Researcher: The target is a nuclear transport factor 2 family protein from Dokdonella, possibly just one domain of it.

Target sequence: MAFVLLSTLAACARVPDAKAIRSTIQAMAAAAEARRTGEVLDHVAADFTGNGGEFDRSALERLLRARVLAAQSLGVSIGDVEVELDGSRAIARFDVTLTDGSGRWLPDRRAVLRMTTGWRREGRGWLCYNANWAQR

Starting binder, an 82-residue minibinder: DDLDALIIALMRRYMRAFRRFLRDDDDDEDGFRRRIRRLRRRSRELARARARNDNFERRLRRFSSAFRNFFPIAFFLFGDDD

Folding the sequences together gives this model.
């Protein structure tokens, strides 16, 4: 039983919690593209920290407010999301590609970020409490 | 040499403005817009330096991970031409 369970979790990542986290990540990306600040923040824990504590929920909110004021369209594309569940917590790893929203590839106007994110279950949903990233 | 020193100085100036933007809890709309204008000015300085220097990416890698990780996001948000 233990070997089958471990193999299933490693090979499949099809448990409902993994799908919920993937869907949440996609929804946050779409909200960021659409300048819907509240919909991004609804999935972010109050004690959220990123990149060694230099970034928190308040800083994220300020970036999203700046996004609302920006004239340029932003494309946010999410790569394959690898989810590791551990009870009421999870780690999700994925690439984020930022573009100018036209879908075309401009010189020097593309970024790919490797994300490692920490999640915890709260109520019926999942909240991101930690994120670390680096440019690829 | 002199170009390298200029790029490093501009990156430091940008990082200071960016950290201030992230940490300032200024509820005043005018203050928030001033911070954005300052960041846009610094972004234009960097964009001009980048256009003149093939070593820009190498210099960027020498900065702290916090700066390197935020630079792409900030450049998209504040690099729009005014």
């Amino acid at each position: 039983m233990a070997f089958v369970l471990l193999s299933t979790l490693a090979a499949c990542a099809r448990v409902p919690d993994a799908k919920a986290i993937r869907s949440t990540i996609q929804a946050m990306a779409a909200a960021a593209e659409a300048r819907r600040t509240g919909e991004v923040l609804d999935h972010v824990a109050a004690d959220f920290t990123g990149n060694g504590g230099e970034f928190d929920r308040s800083a994220l909110e300020r970036l999203l407010r700046a996004r609302v004021l920006a004239a340029q369209s932003l494309g946010v594309s999410i790569g394959d999301v690898e989810v590791e569940l551990d009870g009421s917590r999870a780690i999700a790893r994925f690439d984020v590609t930022l573009t100018d929203g036209s879908g075309r590839w401009l010189p020097d106007r593309r970024a790919v970020l490797r994300m490692t994110t920490g999640w915890r279950r709260e109520g019926r949903g999942w909240l991101c409490y930690n994120a670390n990233w680096a440019q690829r | 040499d002199d170009l390298d020193a200029l790029i490093i100085a501009l990156m430091r100036r940008y990082m200071r403005a960016f950290r201030r933007f992230l940490r300032d809890d200024d509820d005043d709309e005018d203050g928030f817009r001033r911070r954005i204008r300052r960041l846009r000015r610094r972004s234009r300085e960097l964009a001009r330096a980048r256009a003149r220097n093939d070593n820009f990416e190498r210099r960027l890698r020498r900065f702290s991970s916090a700066f390197r990780n935020f630079f792409p996001i900030a450049f998209f948000l504040f690099g729009d031409d005014d």

Where does the binder sit?

Modeller: Its first, second and fourth helices meet a target helix carrying R62, L63 and A66, along with nearby F55 and strand residues such as L74 and W133. All structures and binding outcomes here are computed predictions, with no experimental measurement behind them.

Researcher: What does mutating the binder to F21Y/E29P/R35M/I36L do?

Modeller: It is predicted to be very harmful, leaving no reliable pose. In the parent sequence, binder F21 lies against target R62 and I36 against target A66. Proline may disrupt the second helix, but the four mutations cannot be separated.

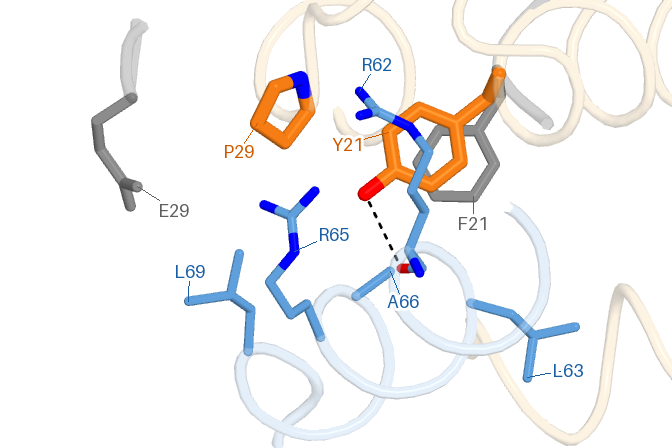
F21Y and E29P near target R62, R65 and L69, with old side chains gray, new ones orange and target residues blue. Dashes in these pictures mark polar contacts in a single prediction; the text counts only contacts that most of the models share.

Researcher: And L22I/D25K/R40W/F70I?

Modeller: The calculation strongly disfavors it and finds no convincing complex. Binder L22 normally covers target F55, A59 and L63, while F70 meets target F55 and W133. Reshaping both may loosen that hydrophobic patch, though D25K also puts a positive charge near target R62.

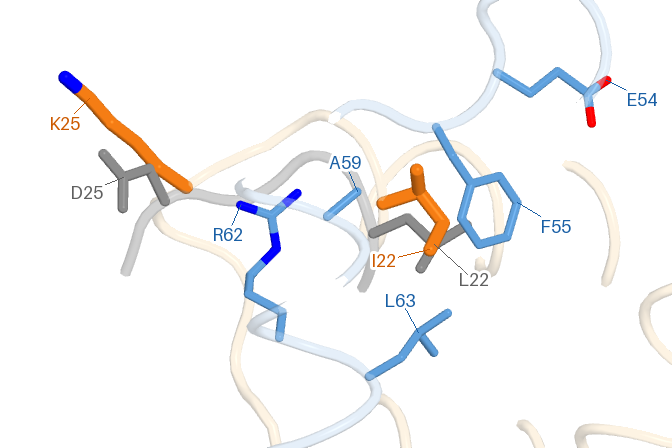
L22I and D25K near target F55, A59, R62 and L63.

Researcher: How about A5R/I36V/A66Q/L77F?

Modeller: This is predicted to improve binding and becomes the parent sequence. In the fourth helix, F77 keeps the leucine's contacts with target L63 and R67 and adds L64. Binder V36 reaches target L69 as well as A66, while R5 and Q66 make no lasting contact. The pose shifts, costing binder N69 its hold on target W133, but fuller hydrophobic packing may outweigh that.

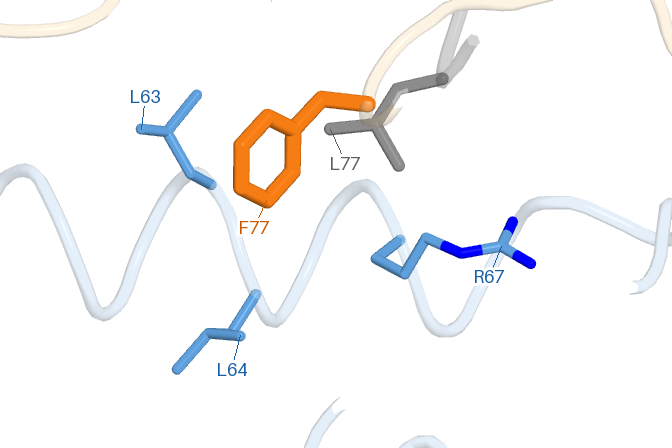
L77F beside target L63, L64 and R67.

Researcher: What about F75H/D80T?

Modeller: It is predicted to be harmless but no help, so the parent sequence stays. Binder H75 touches target D100, W105 and L106 as phenylalanine does. T80 gains hydrogen bonds to target Q72, but some packing elsewhere is lost, perhaps offsetting them.

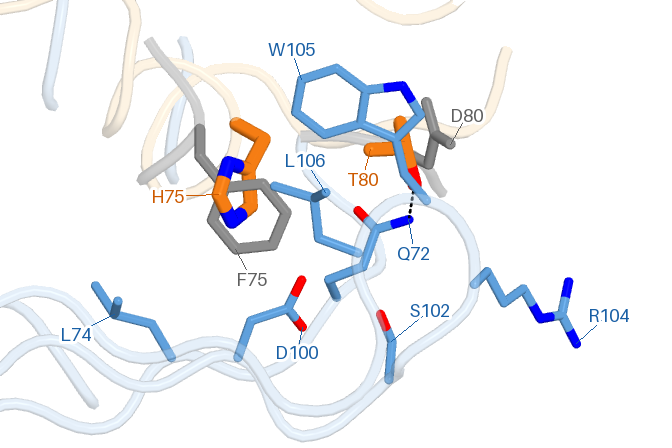
F75H and D80T near target Q72, D100, W105 and L106.

Researcher: Does L22F/R40Y/D81V change things?

Modeller: It is predicted to impair binding severely, and no dependable pose emerges. A ring at binder position 22 may crowd target F55, A59 and L63. R40Y also removes the arginine that hydrogen-bonds to the backbone of target L69, so the cause is uncertain.

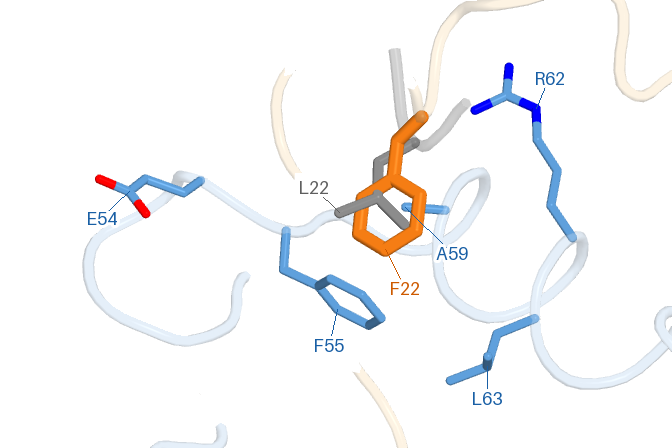
L22F beside target F55, A59 and L63.

Researcher: And R50Y/F76D?

Modeller: The variant is heavily disfavored by the calculation. Binder F76 rests on target R67, L74, V76 and L98, whereas aspartate only grazes Q72 and S102 in a shifted pose. A charge is probably costly on that greasy surface. Binder Y50 also loses the arginine's contacts with target R104 and W105.

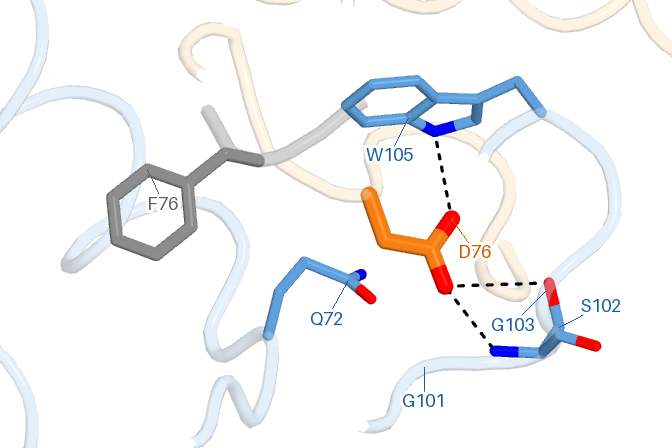
F76D near target Q72, S102 and W105, with the old binder overlaid on the new pose.

Researcher: What happens with D24A/F75M?

Modeller: This pair is predicted to be helpful and is carried forward. Binder A24 gives up a backbone hydrogen bond to target R62, but neighboring D26 forms a salt bridge with that arginine. Binder M75 keeps only target W105, while N69 again bonds to the backbone of target W133. The gain may come from these indirect adjustments.

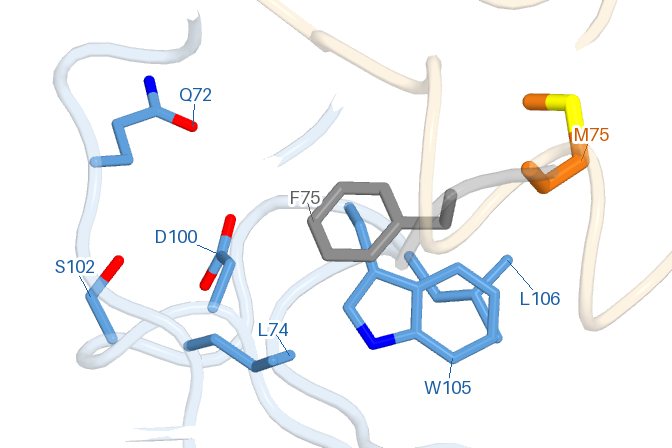
F75M near target D100, W105 and L106.

Researcher: How does A24T/F32L/N69I fare?

Modeller: It is predicted to do substantial harm. In the second helix, F32 spans target R62, R65, A66 and L69, but leucine reaches only R65 and L69. Isoleucine at binder 69 cannot make asparagine's side-chain hydrogen bond to the backbone of target W133. T24 bonds to target R62 through its backbone, yet the D26 salt bridge disappears. Any of these losses could matter.

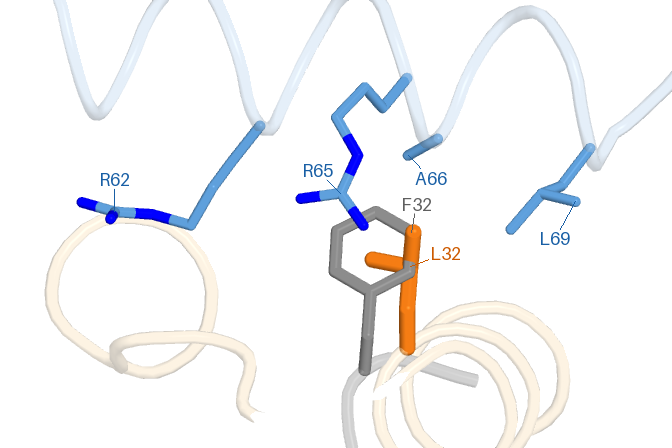
F32L beside target R62, R65, A66 and L69.

Researcher: And L22W/F32I/N69I?

Modeller: The calculation disfavors it sharply and cannot place the binder with confidence. The variant removes the same ring and amide, and tryptophan may be too bulky for leucine's place against target F55, A59 and L63.

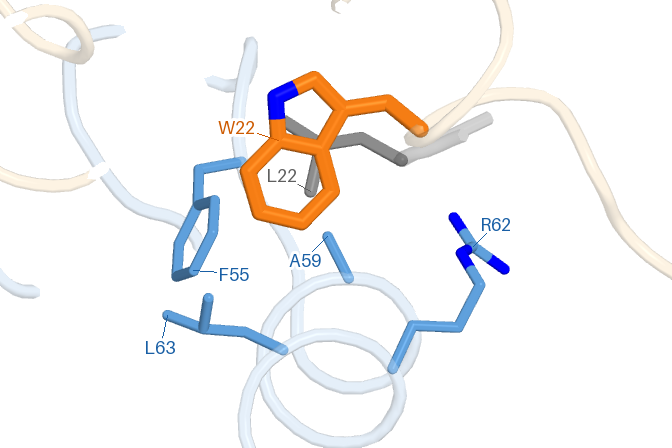
L22W beside target F55, A59 and L63.

Researcher: What about L22M/V36H/Q66H/F76M?

Modeller: That is predicted to impair binding. Binder M22 keeps leucine's partners, but H66 loses glutamine's contact with target E54, and M76 trades target L98 for D100. H36 sets a polar ring against target A66 and L69, which plausibly suit valine better.

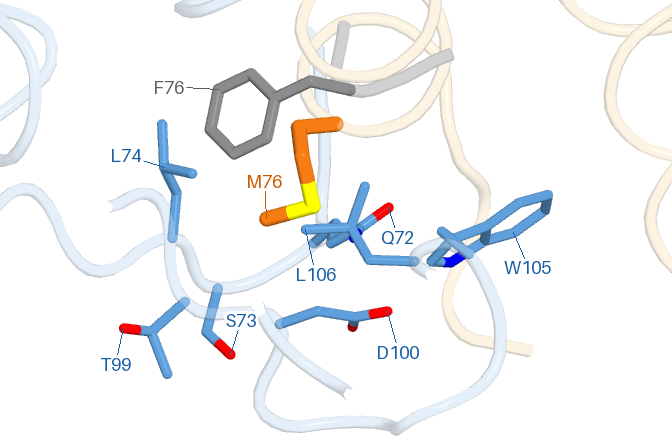
F76M near target L74, T99 and D100.

Researcher: What does F21R/P72W do?

Modeller: A large impairment of binding is predicted, with no trustworthy pose. Arginine at binder 21 could repel target R62, where phenylalanine had rested. Tryptophan also replaces a compact proline against target Q135, so either mutation could be responsible.

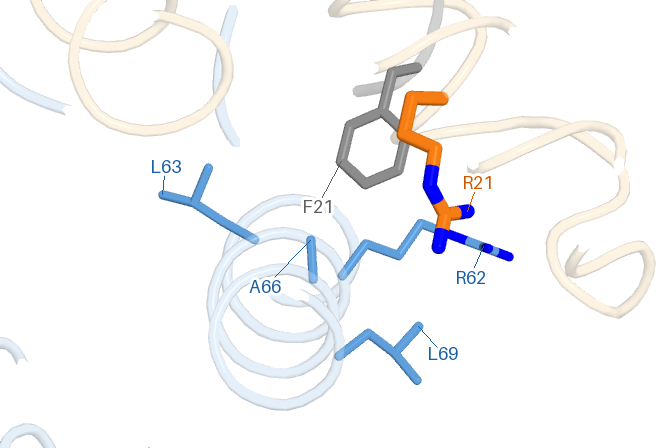
F21R near target R62, L63 and A66.

Researcher: And F21L/F32Y?

Modeller: It is predicted to be harmful. Binder L21 only brushes target R62 and A66. Y32 gains hydrogen bonds to their backbone but loses target L69, and the salt bridge from binder D26 goes too. The extra hydroxyl may nudge the second helix out of place.

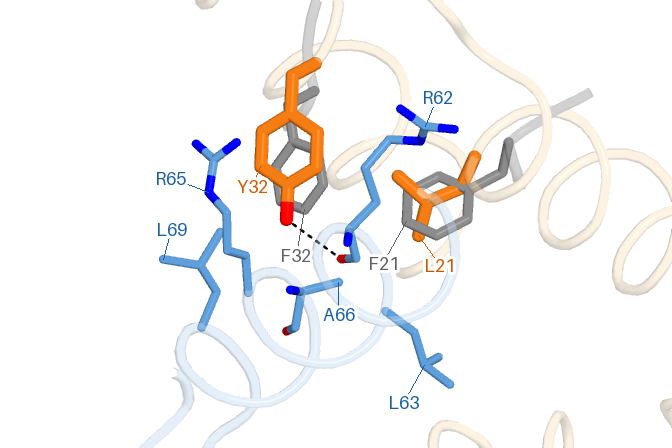
F21L and F32Y near target R62, R65, A66 and L69.

Researcher: How about L22I/R50S/D81E?

Modeller: Binding is predicted to be essentially unchanged, and the parent sequence stands. Binder I22 retains target F55, A59 and L63, suggesting that the earlier failure involving L22I owed more to its companions or background. S50 loses target P107, while E81 gains a salt bridge to target R104.

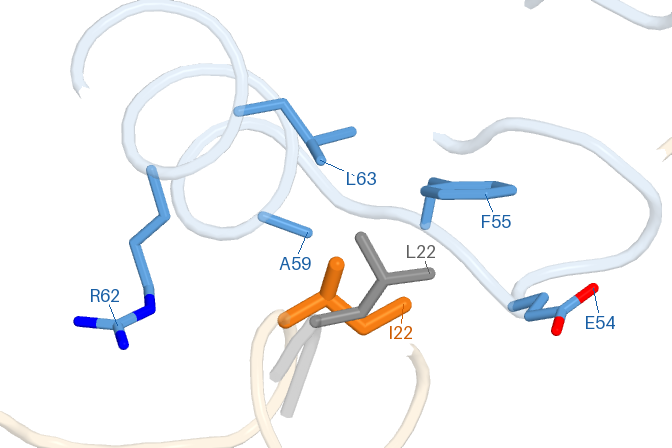
L22I beside target F55, A59 and L63.

Researcher: And R50L/F76Y/D82M?

Modeller: The calculation neither favors nor disfavors it, so it is not kept. Binder Y76 preserves packing on target L74, L98 and T99 and hydrogen-bonds to the backbone of G75. Against that, L50 loses target P107 and M82 loses the salt bridge to target R104.

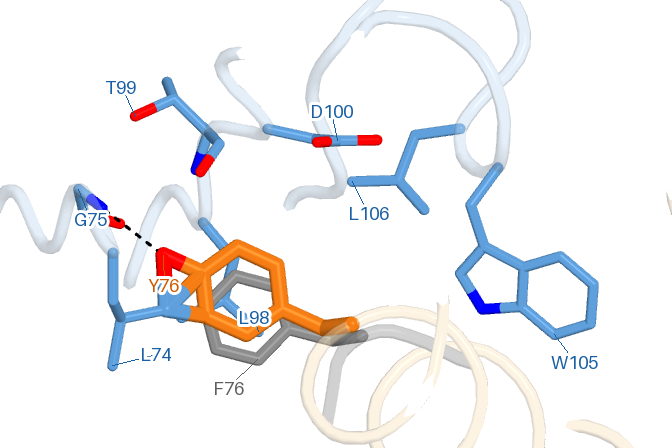
F76Y near target L74, G75, L98 and T99.

Researcher: What about F21E/F32Y/D82E?

Modeller: It is predicted to be severely harmful, with no credible pose. Glutamate might seem a match for target R62, but it removes hydrophobic bulk from the binder's first helix. F32Y recurs here and may share the blame, while D82E preserves the charge facing target R104.

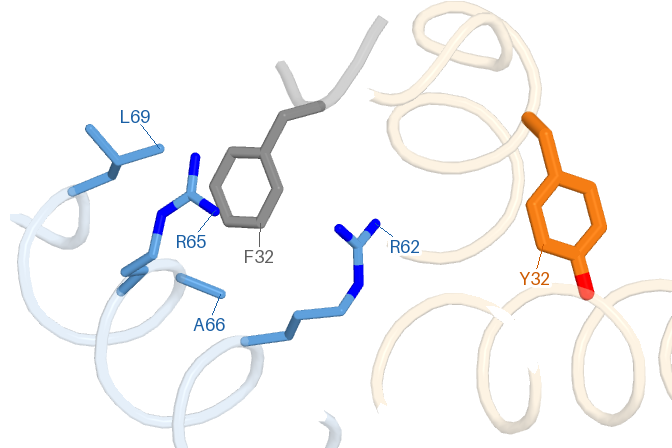
F32Y near target R62, R65, A66 and L69, with the variant overlaid on the earlier pose.

Researcher: How does F21L/F76A/D80V do?

Modeller: It is favored by the calculation and becomes the parent sequence. Binder A76 leaves target L74 and T99, keeps L98, reaches L106 and makes a backbone hydrogen bond to Q72. V80, replacing an aspartate that hardly touched the target, lies against target W105 and bonds to it through the backbone. L21 keeps its backbone bond to target R62. A smaller residue at 76 may let the binder's tail settle closer, though no mutation is isolated.

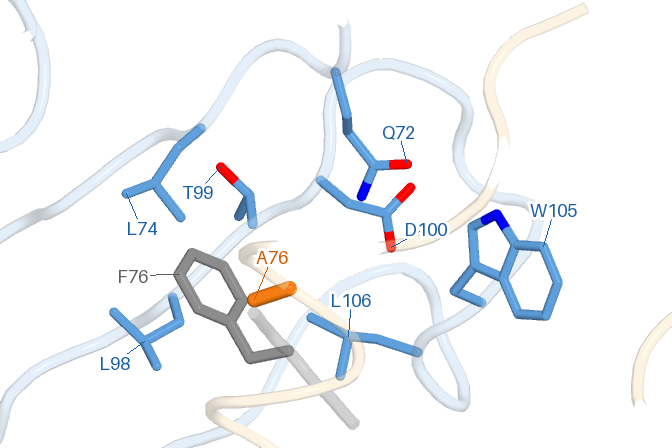
F76A near target Q72, L98, W105 and L106.

Researcher: And R50F/N69Y/F70W/M75Y?

Modeller: This is predicted to impair binding greatly. Binder Y69 and W70 still touch target W133, but asparagine's hydrogen bonds are gone. F50 loses arginine's bonds to the backbone of target R104 and W105, and Y75 loses target Q72 and W105. Binder A76 and V80 lose their backbone bonds too. The added rings apparently cannot replace this polar network.

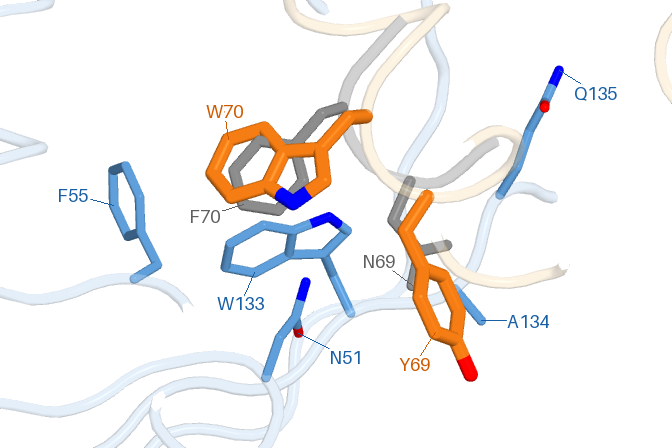
N69Y and F70W near target F55, W133 and A134.

Researcher: Which design is best overall?

Modeller: The one combining A5R/F21L/D24A/I36V/A66Q/F75M/F76A/L77F/D80V. It is predicted to bind far better than the start, with a confidently modelled interface.

Final sequence: DDLDRLIIALMRRYMRAFRRLLRADDDDEDGFRRRVRRLRRRSRELARARARNDNFERRLRRFSSQFRNFFPIAMAFFGVDD

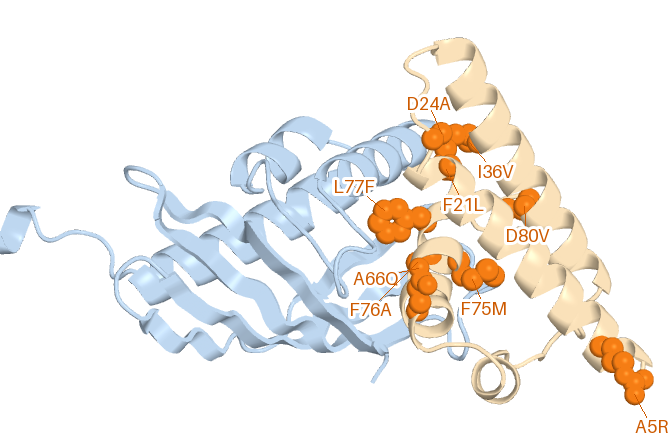
The final complex, with the target pale blue, the binder pale orange and side chains differing from the start as orange spheres.

Researcher: So what does this target want from a binder?

Modeller: The predictions favor hydrophobic coverage of its helix and adjoining strands, edged by hydrogen bonds. On the binder, that means leucine or isoleucine at 22 against target F55, A59 and L63, phenylalanine at 32 and valine at 36 over target A66 and L69, and phenylalanine at 77 against target L63 and R67. Binder F70 and I73 cover target W133, with N69 bonding to its backbone. Backbone groups from binder 21 to 26 hold target R62, while M75, a small A76 and V80 fit around target Q72, W105 and L106.

The calculation disfavors variants with a charge at binder 21 or 76, a ring at 22, or a replacement for F32, N69 or F70. Positions 50, 81 and 82 appear more forgiving. Since the mutations always come in groups, each of these preferences is an inference.